The binder covers a patch on a RING-type domain-containing protein from Rotaria, made up of a short stretch of helix and the loops around it. The patch mixes nonpolar side chains and exposed backbone with polar and acidic groups. The binder is a 117-residue nanobody, numbered sequentially along its chain rather than by an antibody scheme. All structures and outcomes here come from prediction, not from affinity measurements.

Target sequence: MDLSNPTVRSYYIEFLRCAACSQNFEYENPLYHPITLPKCGHTMCKQCINIMGGQKECPQDQVSFENTPIDQLPTNYPLLMMIYRSSEVNI

Starting nanobody: QVQLQESGGGLVEAGGSLRLSCLGSGLFSSIRLVGWFRQAPGKEREFVASIFTATGYTNYADSVKGRFTISRDNAKNTVYLQMSSLKPEDTAVYYCAGFLRGEGYVWGQGTQVTVSS

Predicted structure:
Amino acid sequence: MDLSNPTVRSYYIEFLRCAACSQNFEYENPLYHPITLPKCGHTMCKQCINIMGGQKECPQDQVSFENTPIDQLPTNYPLLMMIYRSSEVNI
Amino acid sequence: QVQLQESGGGLVEAGGSLRLSCLGSGLFSSIRLVGWFRQAPGKEREFVASIFTATGYTNYADSVKGRFTISRDNAKNTVYLQMSSLKPEDTAVYYCAGFLRGEGYVWGQGTQVTVSS
């Protein structure tokens, strides 16, 4: 992956952002960890799930996750580790 | 700092329509979720609708789906709530709130909506 290429860097940066608020996931605060939504696999930060109101649906495809308690929604650990390693790359 | 100001409330007959506005000032671009809440006398404040301002994704309480529409105009730092087919049970003070990471909700002062039969 060539992060010096602006097109490639744009795809990488979008992967690091919440599907609902478009803000970056953050390693240090668990409320901003990437959460994998069941069935569709899109990712939201935990805080956006807490505050979104209304029915719990994926913002990108509207697949419901209403019946899954938030503490049972899986953290996307591969993405979280990528975020951690990105923040440790000091270039 | 972010300040929110609601407008557009008033008295309306059942079946009528109103449009509420929420004008943001200050660091409003940092607000990525704006919601409308309402509180009737003697009741707890309840969620009405929300919009994620960057993506445009909207959510609605079941009680207002199909009757209310939340929308945004990011160039004007404004979020709207278009209310249609109003019922007496929609009578409440309506509050605009924005969510800011690290701060939580920032609230406006509220605007009264009264629906007469």
């Amino acid at each position: 992956m060539d992060l010096s290429n602006p097109t490639v860097r744009s795809y990488y940066i979008e992967f690091l952002r919440c599907a609902a608020c478009s803000q970056n996931f953050e390693y240090e605060n668990p409320l901003y960890h990437p959460i994998t939504l069941p069935k569709c696999g899109h990712t939201m930060c935990k805080q956006c799930i807490n505050i979104m109101g209304g029915q719990k649906e994926c913002p990108q495809d509207q697949v419901s996750f209403e019946n899954t308690p938030i503490d049972q929604l899986p953290t996307n650990y591969p993405l979280l580790m990528m975020i951690y390693r990105s923040s440790e790359v000091n270039i | 700092q972010v300040q929110l100001q609601e407008s557009g409330g008033g008295l309306v007959e059942a079946g009528g329509s109103l449009r509420l506005s929420c004008l943001g000032s200050g660091l409003f671009s940092s607000i990525r979720l704006v919601g409308w809440f309402r509180q009737a006398p003697g009741k707890e404040r309840e969620f009405v609708a929300s919009i994620f301002t960057a993506t445009g994704y909207t959510n609605y309480a079941d009680s207002v789906k199909g009757r209310f529409t939340i929308s945004r105009d990011n160039a004007k730092n404004t979020v709207y709530l278009q209310m249609s087919s109003l019922k007496p049970e929609d009578t409440a003070v309506y509050y605009c709130a924005g969510f800011l990471r690290g701060e939580g909700y920032v609230w406006g002062q509220g605007t009264q909506v009264t629906v007469s039969s």

At the start, CDR1 meets the target's Cys21, Gln23 and Ile51. CDR2 reaches from the target's Ala20 across Cys48 and Met52 to the loop that follows, while CDR3 meets its Gln47, Ile51 and a polar area around Glu26. Each variant is compared with the parent sequence, the best design so far, and replaces it only if it ranks higher.

The first variant changes Arg101 to Trp in CDR3. The arginine forms a salt bridge with the target's Glu26, hydrogen bonds to its Gln23 and Asn24 backbone, and lies against its Tyr32. Computed binding goes down. Tryptophan touches the target's Cys21, Gln23 and Tyr32 but makes none of those polar bonds, so ring contact seems a poor trade for a well-placed positive charge.

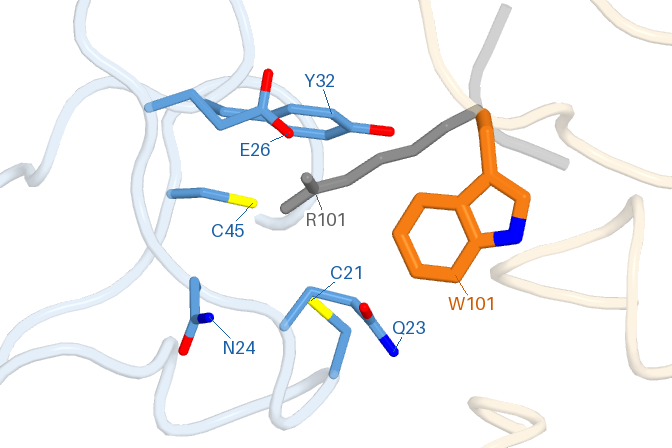
Arg101 to Trp near the target's Gln23, Asn24, Glu26 and Tyr32, with the old side chain gray, the new one orange and target residues blue. In every panel, a dashed line is a polar contact in that particular model; only those that persist from model to model count as bonds in the text.

Asn59 to Thr alters a CDR2 residue that rests on the target's Gly53 and Gly54 and hydrogen bonds to the backbone of Gly53 and Gln55. Computed binding goes down here too. Threonine keeps only the Gly53 interactions, and the binder's Ser50 loses its bond to the target's Met52 backbone. The longer amide probably spans this loop better.

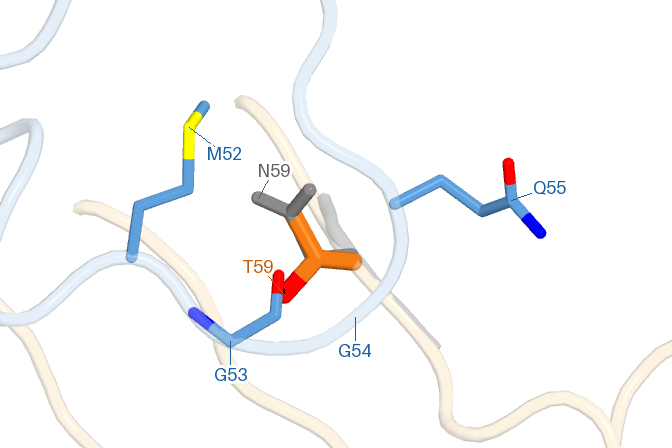
Asn59 to Thr beside the target's Met52, Gly53, Gly54 and Gln55.

Tyr105 to Asn replaces a CDR3 ring that only grazes the target's Ile51. The result is a drop in computed binding. Asparagine makes no lasting contact, and several interactions elsewhere disappear, including that of the binder's Phe99 with the target's Gln47. The tyrosine may help by holding CDR3 in shape.

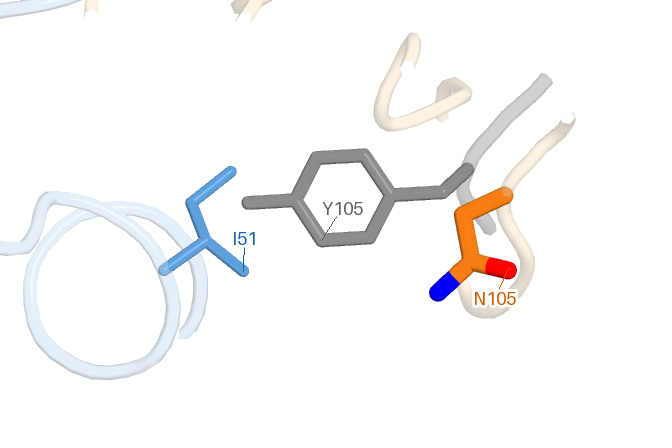
Tyr105 to Asn near the target's Ile51.

In CDR1, Ile31 to Val shortens a side chain that has no persistent contact with the target. Computed binding goes up, and Val31 enters the parent sequence. Valine stays clear of the target as well, so the contacts do not explain the gain.

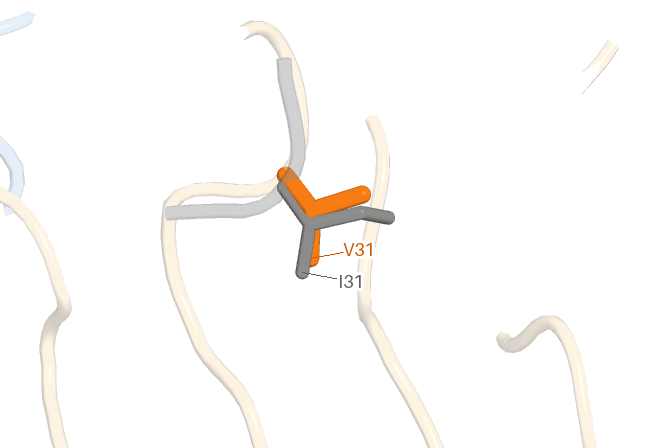
Ile31 to Val, with no target residue close enough to draw.

Thr55 to Ser removes a methyl group from a CDR2 residue that sits against the target's Ala20 and hydrogen bonds to its backbone. With this change, computed binding goes down. Serine only brushes Ala20 and loses the bond despite keeping a hydroxyl. Threonine's methyl likely both adds contact and orients that hydroxyl.

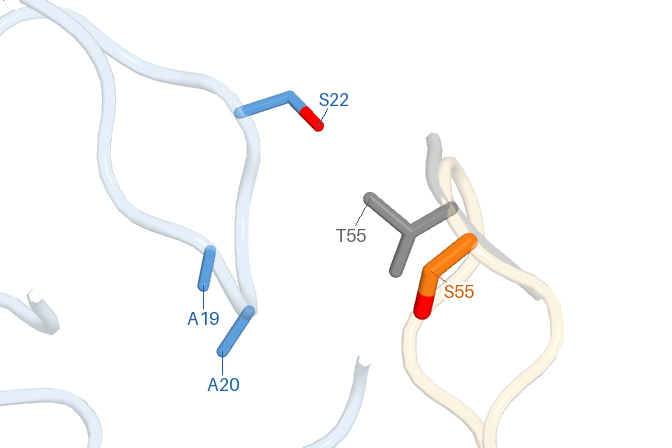
Thr55 to Ser beside the target's Ala19, Ala20 and Ser22.

Phe99 to Trp enlarges the CDR3 ring that lies on the target's helix at Gln47 and Ile51. Computed binding falls. Tryptophan touches the same residues, so the contacts offer no clear reason, though the larger ring may fit less comfortably.

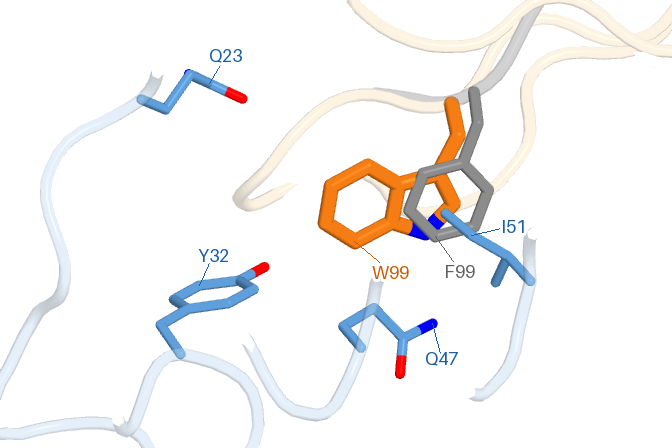
Phe99 to Trp near the target's Gln47 and Ile51.

Thr55 to Trp puts a bulky aromatic group where threonine touches and bonds to the target's Ala20. Computed binding goes down sharply, and the nanobody can no longer be placed reliably on the target. A plausible reading is that there is too little room for the ring, which also lacks threonine's hydroxyl.

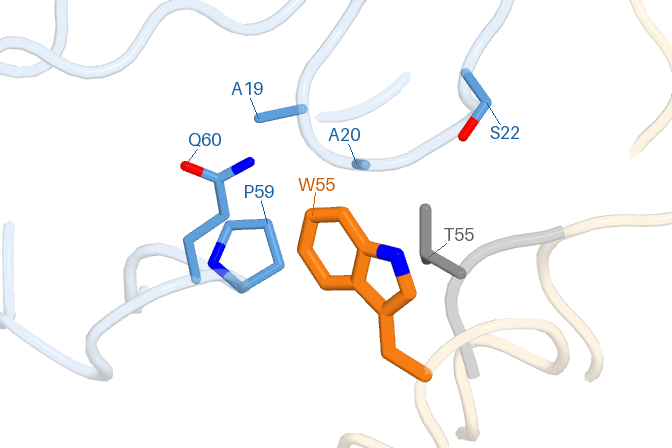
Thr55 to Trp near the target's Ala19, Ala20, Ser22 and Pro59.

Thr55 to Met swaps the same Ala20 partner for a long, flexible, nonpolar side chain. Again computed binding drops steeply, with no trustworthy model of the complex. Together with serine and tryptophan, this suggests that the site suits threonine's particular combination of compact branching and a hydroxyl.

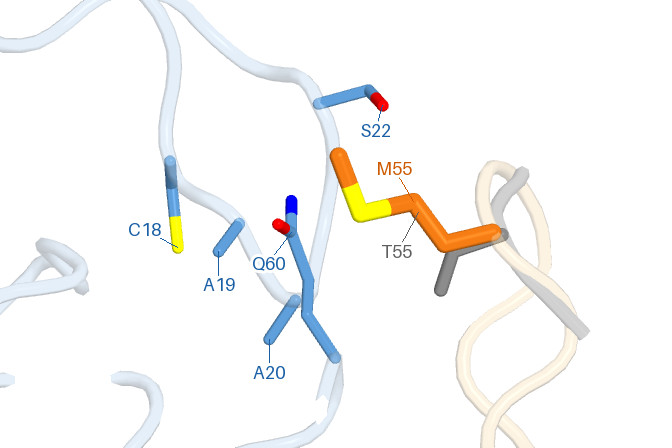
Thr55 to Met, laid onto the parent's pose, near the target's Ala19, Ala20 and Ser22.

Leu33 to Val trims the CDR1 residue that leans on the target's Ile51. Computed binding goes down by a large margin, and the binding position becomes uncertain. Valine may be too short to reach Ile51, or its branching next to the backbone may disturb the loop.

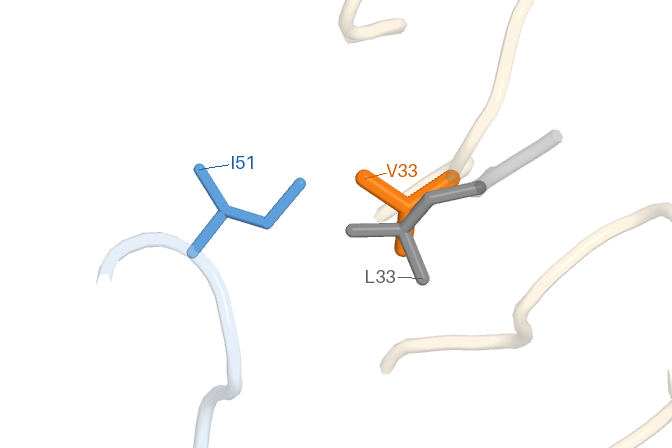
Leu33 to Val beside the target's Ile51.

Next door, Arg32 to Ile replaces a binder residue that hydrogen bonds to the target's Cys21 backbone and touches Cys21 and Gln23. Computed binding goes up, so the parent sequence now carries Val31 and Ile32. Isoleucine gives up the hydrogen bond but keeps both neighbours and adds the target's Ile51. A compact hydrophobic group bridging loop and helix appears to suit this spot better than a long, charged one.

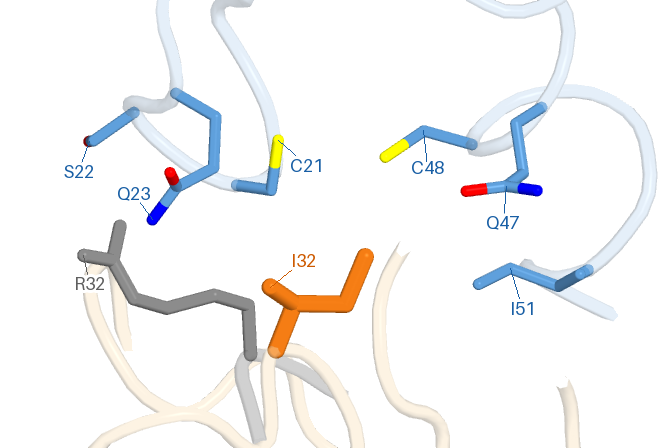
Arg32 to Ile among the target's Cys21, Gln23, Cys48 and Ile51.

Phe52 to Lys changes the CDR2 ring that nestles among the target's Ala20, Cys21, Cys48, Ile51 and Met52. Computed binding goes far down, and the prediction settles on no dependable arrangement. Lysine would bring a charge into largely nonpolar surroundings while removing the ring that fills them, which probably accounts for the loss.

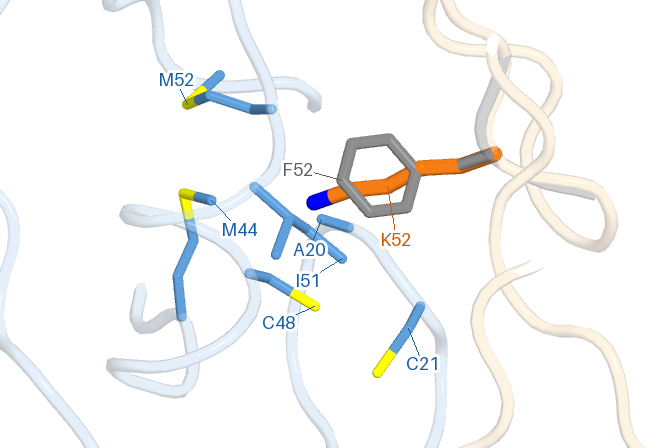
Phe52 to Lys, laid onto the parent's pose, near the target's Ala20, Cys21, Cys48, Ile51 and Met52.

Ala54 to Tyr enlarges a CDR2 residue in light contact with the target's Cys21 and Ser22. Computed binding stays about level, and the change is not kept. Tyrosine skims those residues and Gln23, suggesting an open edge with room for bulk but little to grip.

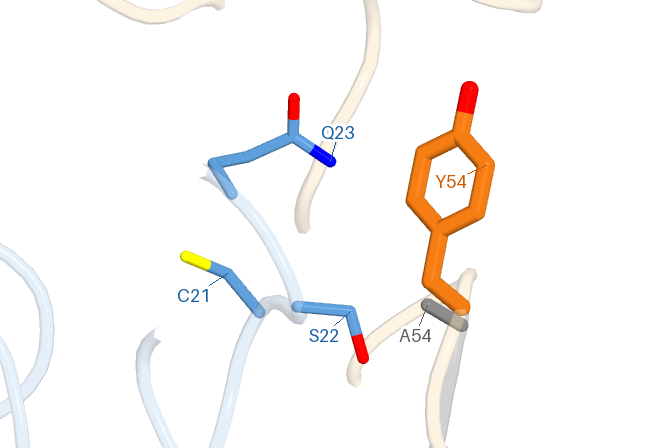
Ala54 to Tyr near the target's Cys21, Ser22 and Gln23.

Glu103 to Leu removes a negative charge from a CDR3 position with no regular target partner. Computed binding is essentially unchanged, and the parent keeps Glu103. Leucine finds no partner either, so the chemistry here seems to matter little to the interface.

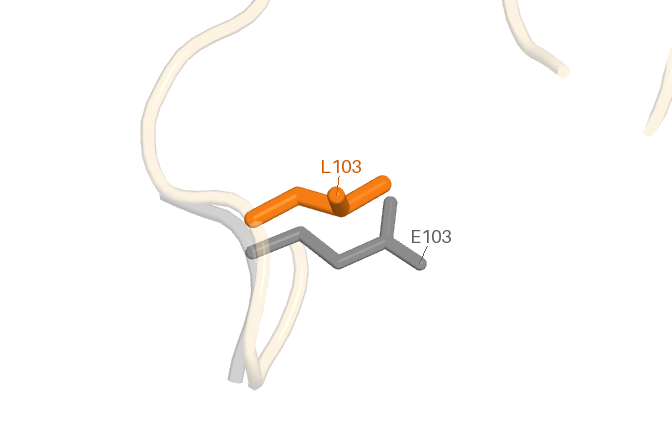
Glu103 to Leu, with no target residue near enough to show.

Phe99 to Ile exchanges the ring on the target's Gln47 and Ile51 for a branched aliphatic group. Computed binding goes down heavily. Isoleucine retains only Ile51, and the binder's Ile32, Phe47 and Phe52 each lose a contact. New hydrogen bonds from the CDR3 backbone to the target's Gln47 do not make up the difference. The phenyl ring may help seat the wider interface.

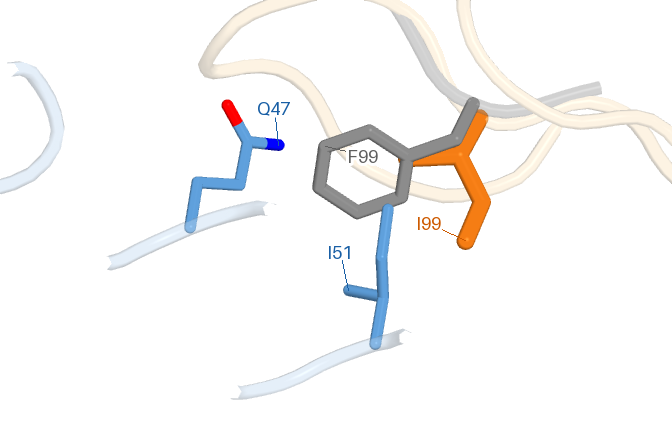
Phe99 to Ile beside the target's Gln47 and Ile51.

Leu33 to Trp places a larger side chain at the CDR1 contact with the target's Ile51. Computed binding holds roughly steady, and Leu33 stays. Tryptophan also rests on Ile51. Set beside the valine result, this suggests that the position needs enough hydrophobic reach but gains nothing from extra size.

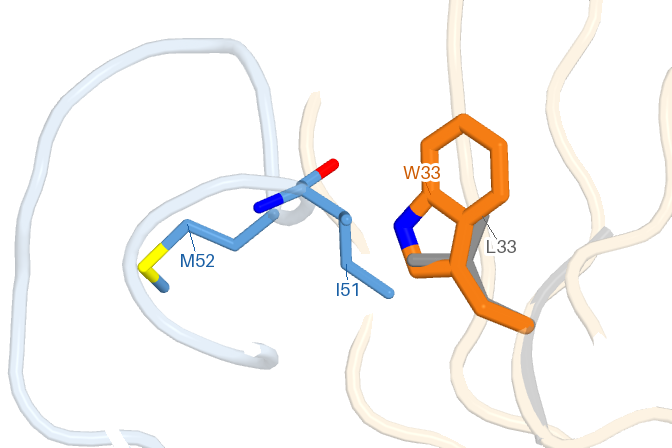
Leu33 to Trp near the target's Ile51 and Met52.

Val31 to Ile restores the starting residue at a position still out of contact with the target, now with Ile32 beside it. Computed binding is about the same, so Val31 remains. Isoleucine makes no steady contact either. Valine's earlier advantage may have depended on the binder's Arg32, and it should not be read as a firm preference.

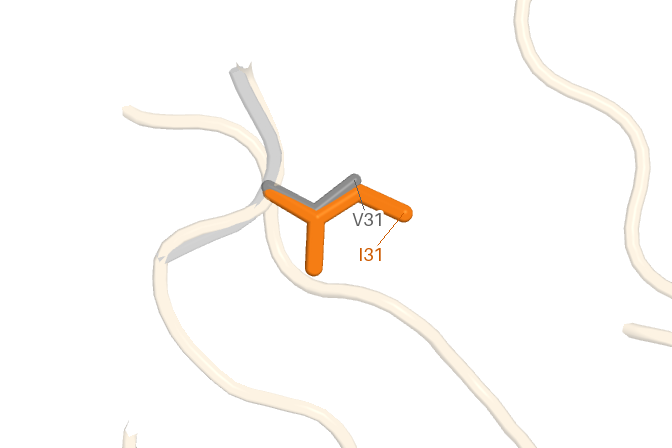
Val31 to Ile, with no target residue within drawing range.

Phe99 to Trp returns on the parent containing Ile32, where phenylalanine still touches the target's Gln47 and Ile51. Computed binding goes down. This time tryptophan keeps only Ile51, the CDR3 backbone bonds to the target's Gln47, and the binder's Ile32 loses the target's Gln23. With both a larger and a smaller replacement faring worse, phenylalanine's shape seems to be what fits.

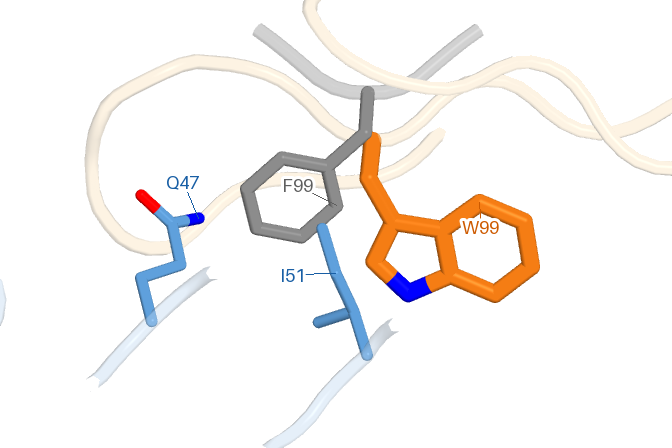
Phe99 to Trp beside the target's Gln47 and Ile51.

Gly102 to Arg adds a charged side chain in CDR3, where the glycine backbone hydrogen bonds to the target's Tyr32. Computed binding goes up, and Arg102 joins the parent sequence. The new arginine forms a salt bridge with the target's Glu26, while the backbone of the binder's Arg101 takes over the bond to Tyr32. The gain likely comes from adding a charge pair while preserving that link.

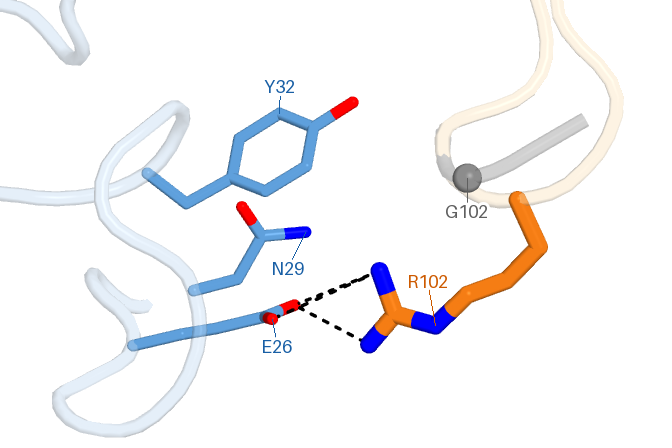
Gly102 to Arg near the target's Glu26, Asn29 and Tyr32.

Phe52 to His puts a smaller, more polar ring among the target's Ala20, Cys21, Cys48, Ile51 and Met52. Computed binding goes down a long way. Histidine keeps Ala20 and Cys21 but loses the helix residues, and the binder's Ile32, Ser50 and Asn59 also lose contacts with that helix. As with lysine, a polar group appears unable to fill this hydrophobic site.

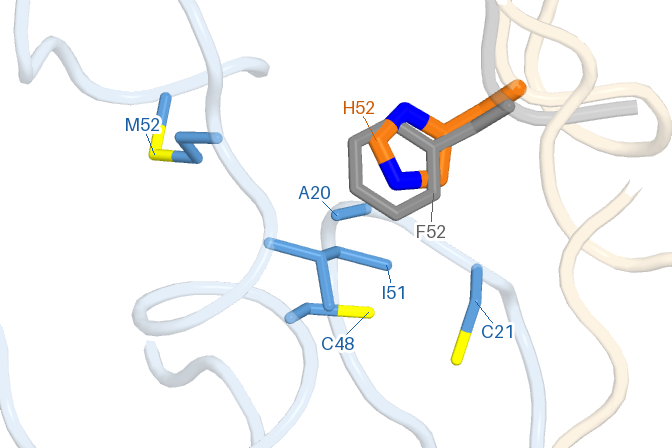
Phe52 to His among the target's Ala20, Cys21, Cys48, Ile51 and Met52.

The best design overall combines Ile31 to Val, Arg32 to Ile and Gly102 to Arg. Its computed binding is far above that of the start, and its interface is predicted with confidence.

Final nanobody: QVQLQESGGGLVEAGGSLRLSCLGSGLFSSVILVGWFRQAPGKEREFVASIFTATGYTNYADSVKGRFTISRDNAKNTVYLQMSSLKPEDTAVYYCAGFLRREGYVWGQGTQVTVSS

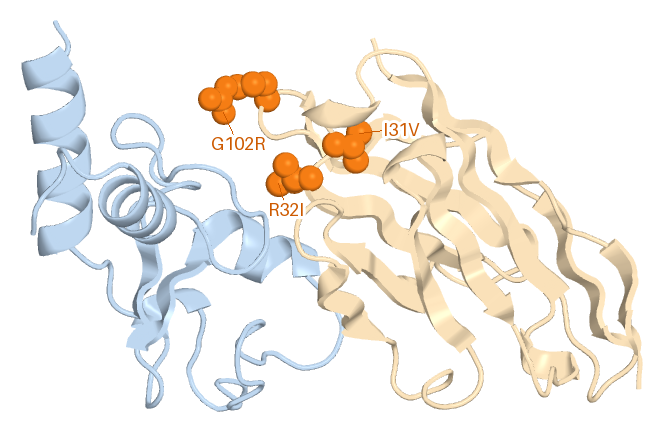
The final complex, with the target pale blue, the binder pale orange and the side chains that differ from the start as orange spheres.

The predictions favor a hydrophobic centre built around the target's Cys21, Cys48, Ile51 and Met52. On the binder, that means phenylalanine at 52 and 99, isoleucine at 32, and a residue with at least leucine's reach at 33. Around this centre they favor threonine at 55 and asparagine at 59 to bond with the target's backbone, and arginines at 101 and 102 to pair with its Glu26. Tyr105 is worth keeping despite its slight contact, while binder positions 54 and 103 tolerate the replacements tried and the preference at 31 is uncertain. The changes to avoid, by these predictions, are polar or charged groups at 52, resizing 55 or 99, shortening 33 or 59, and trading the charge at 101 for aromatic bulk.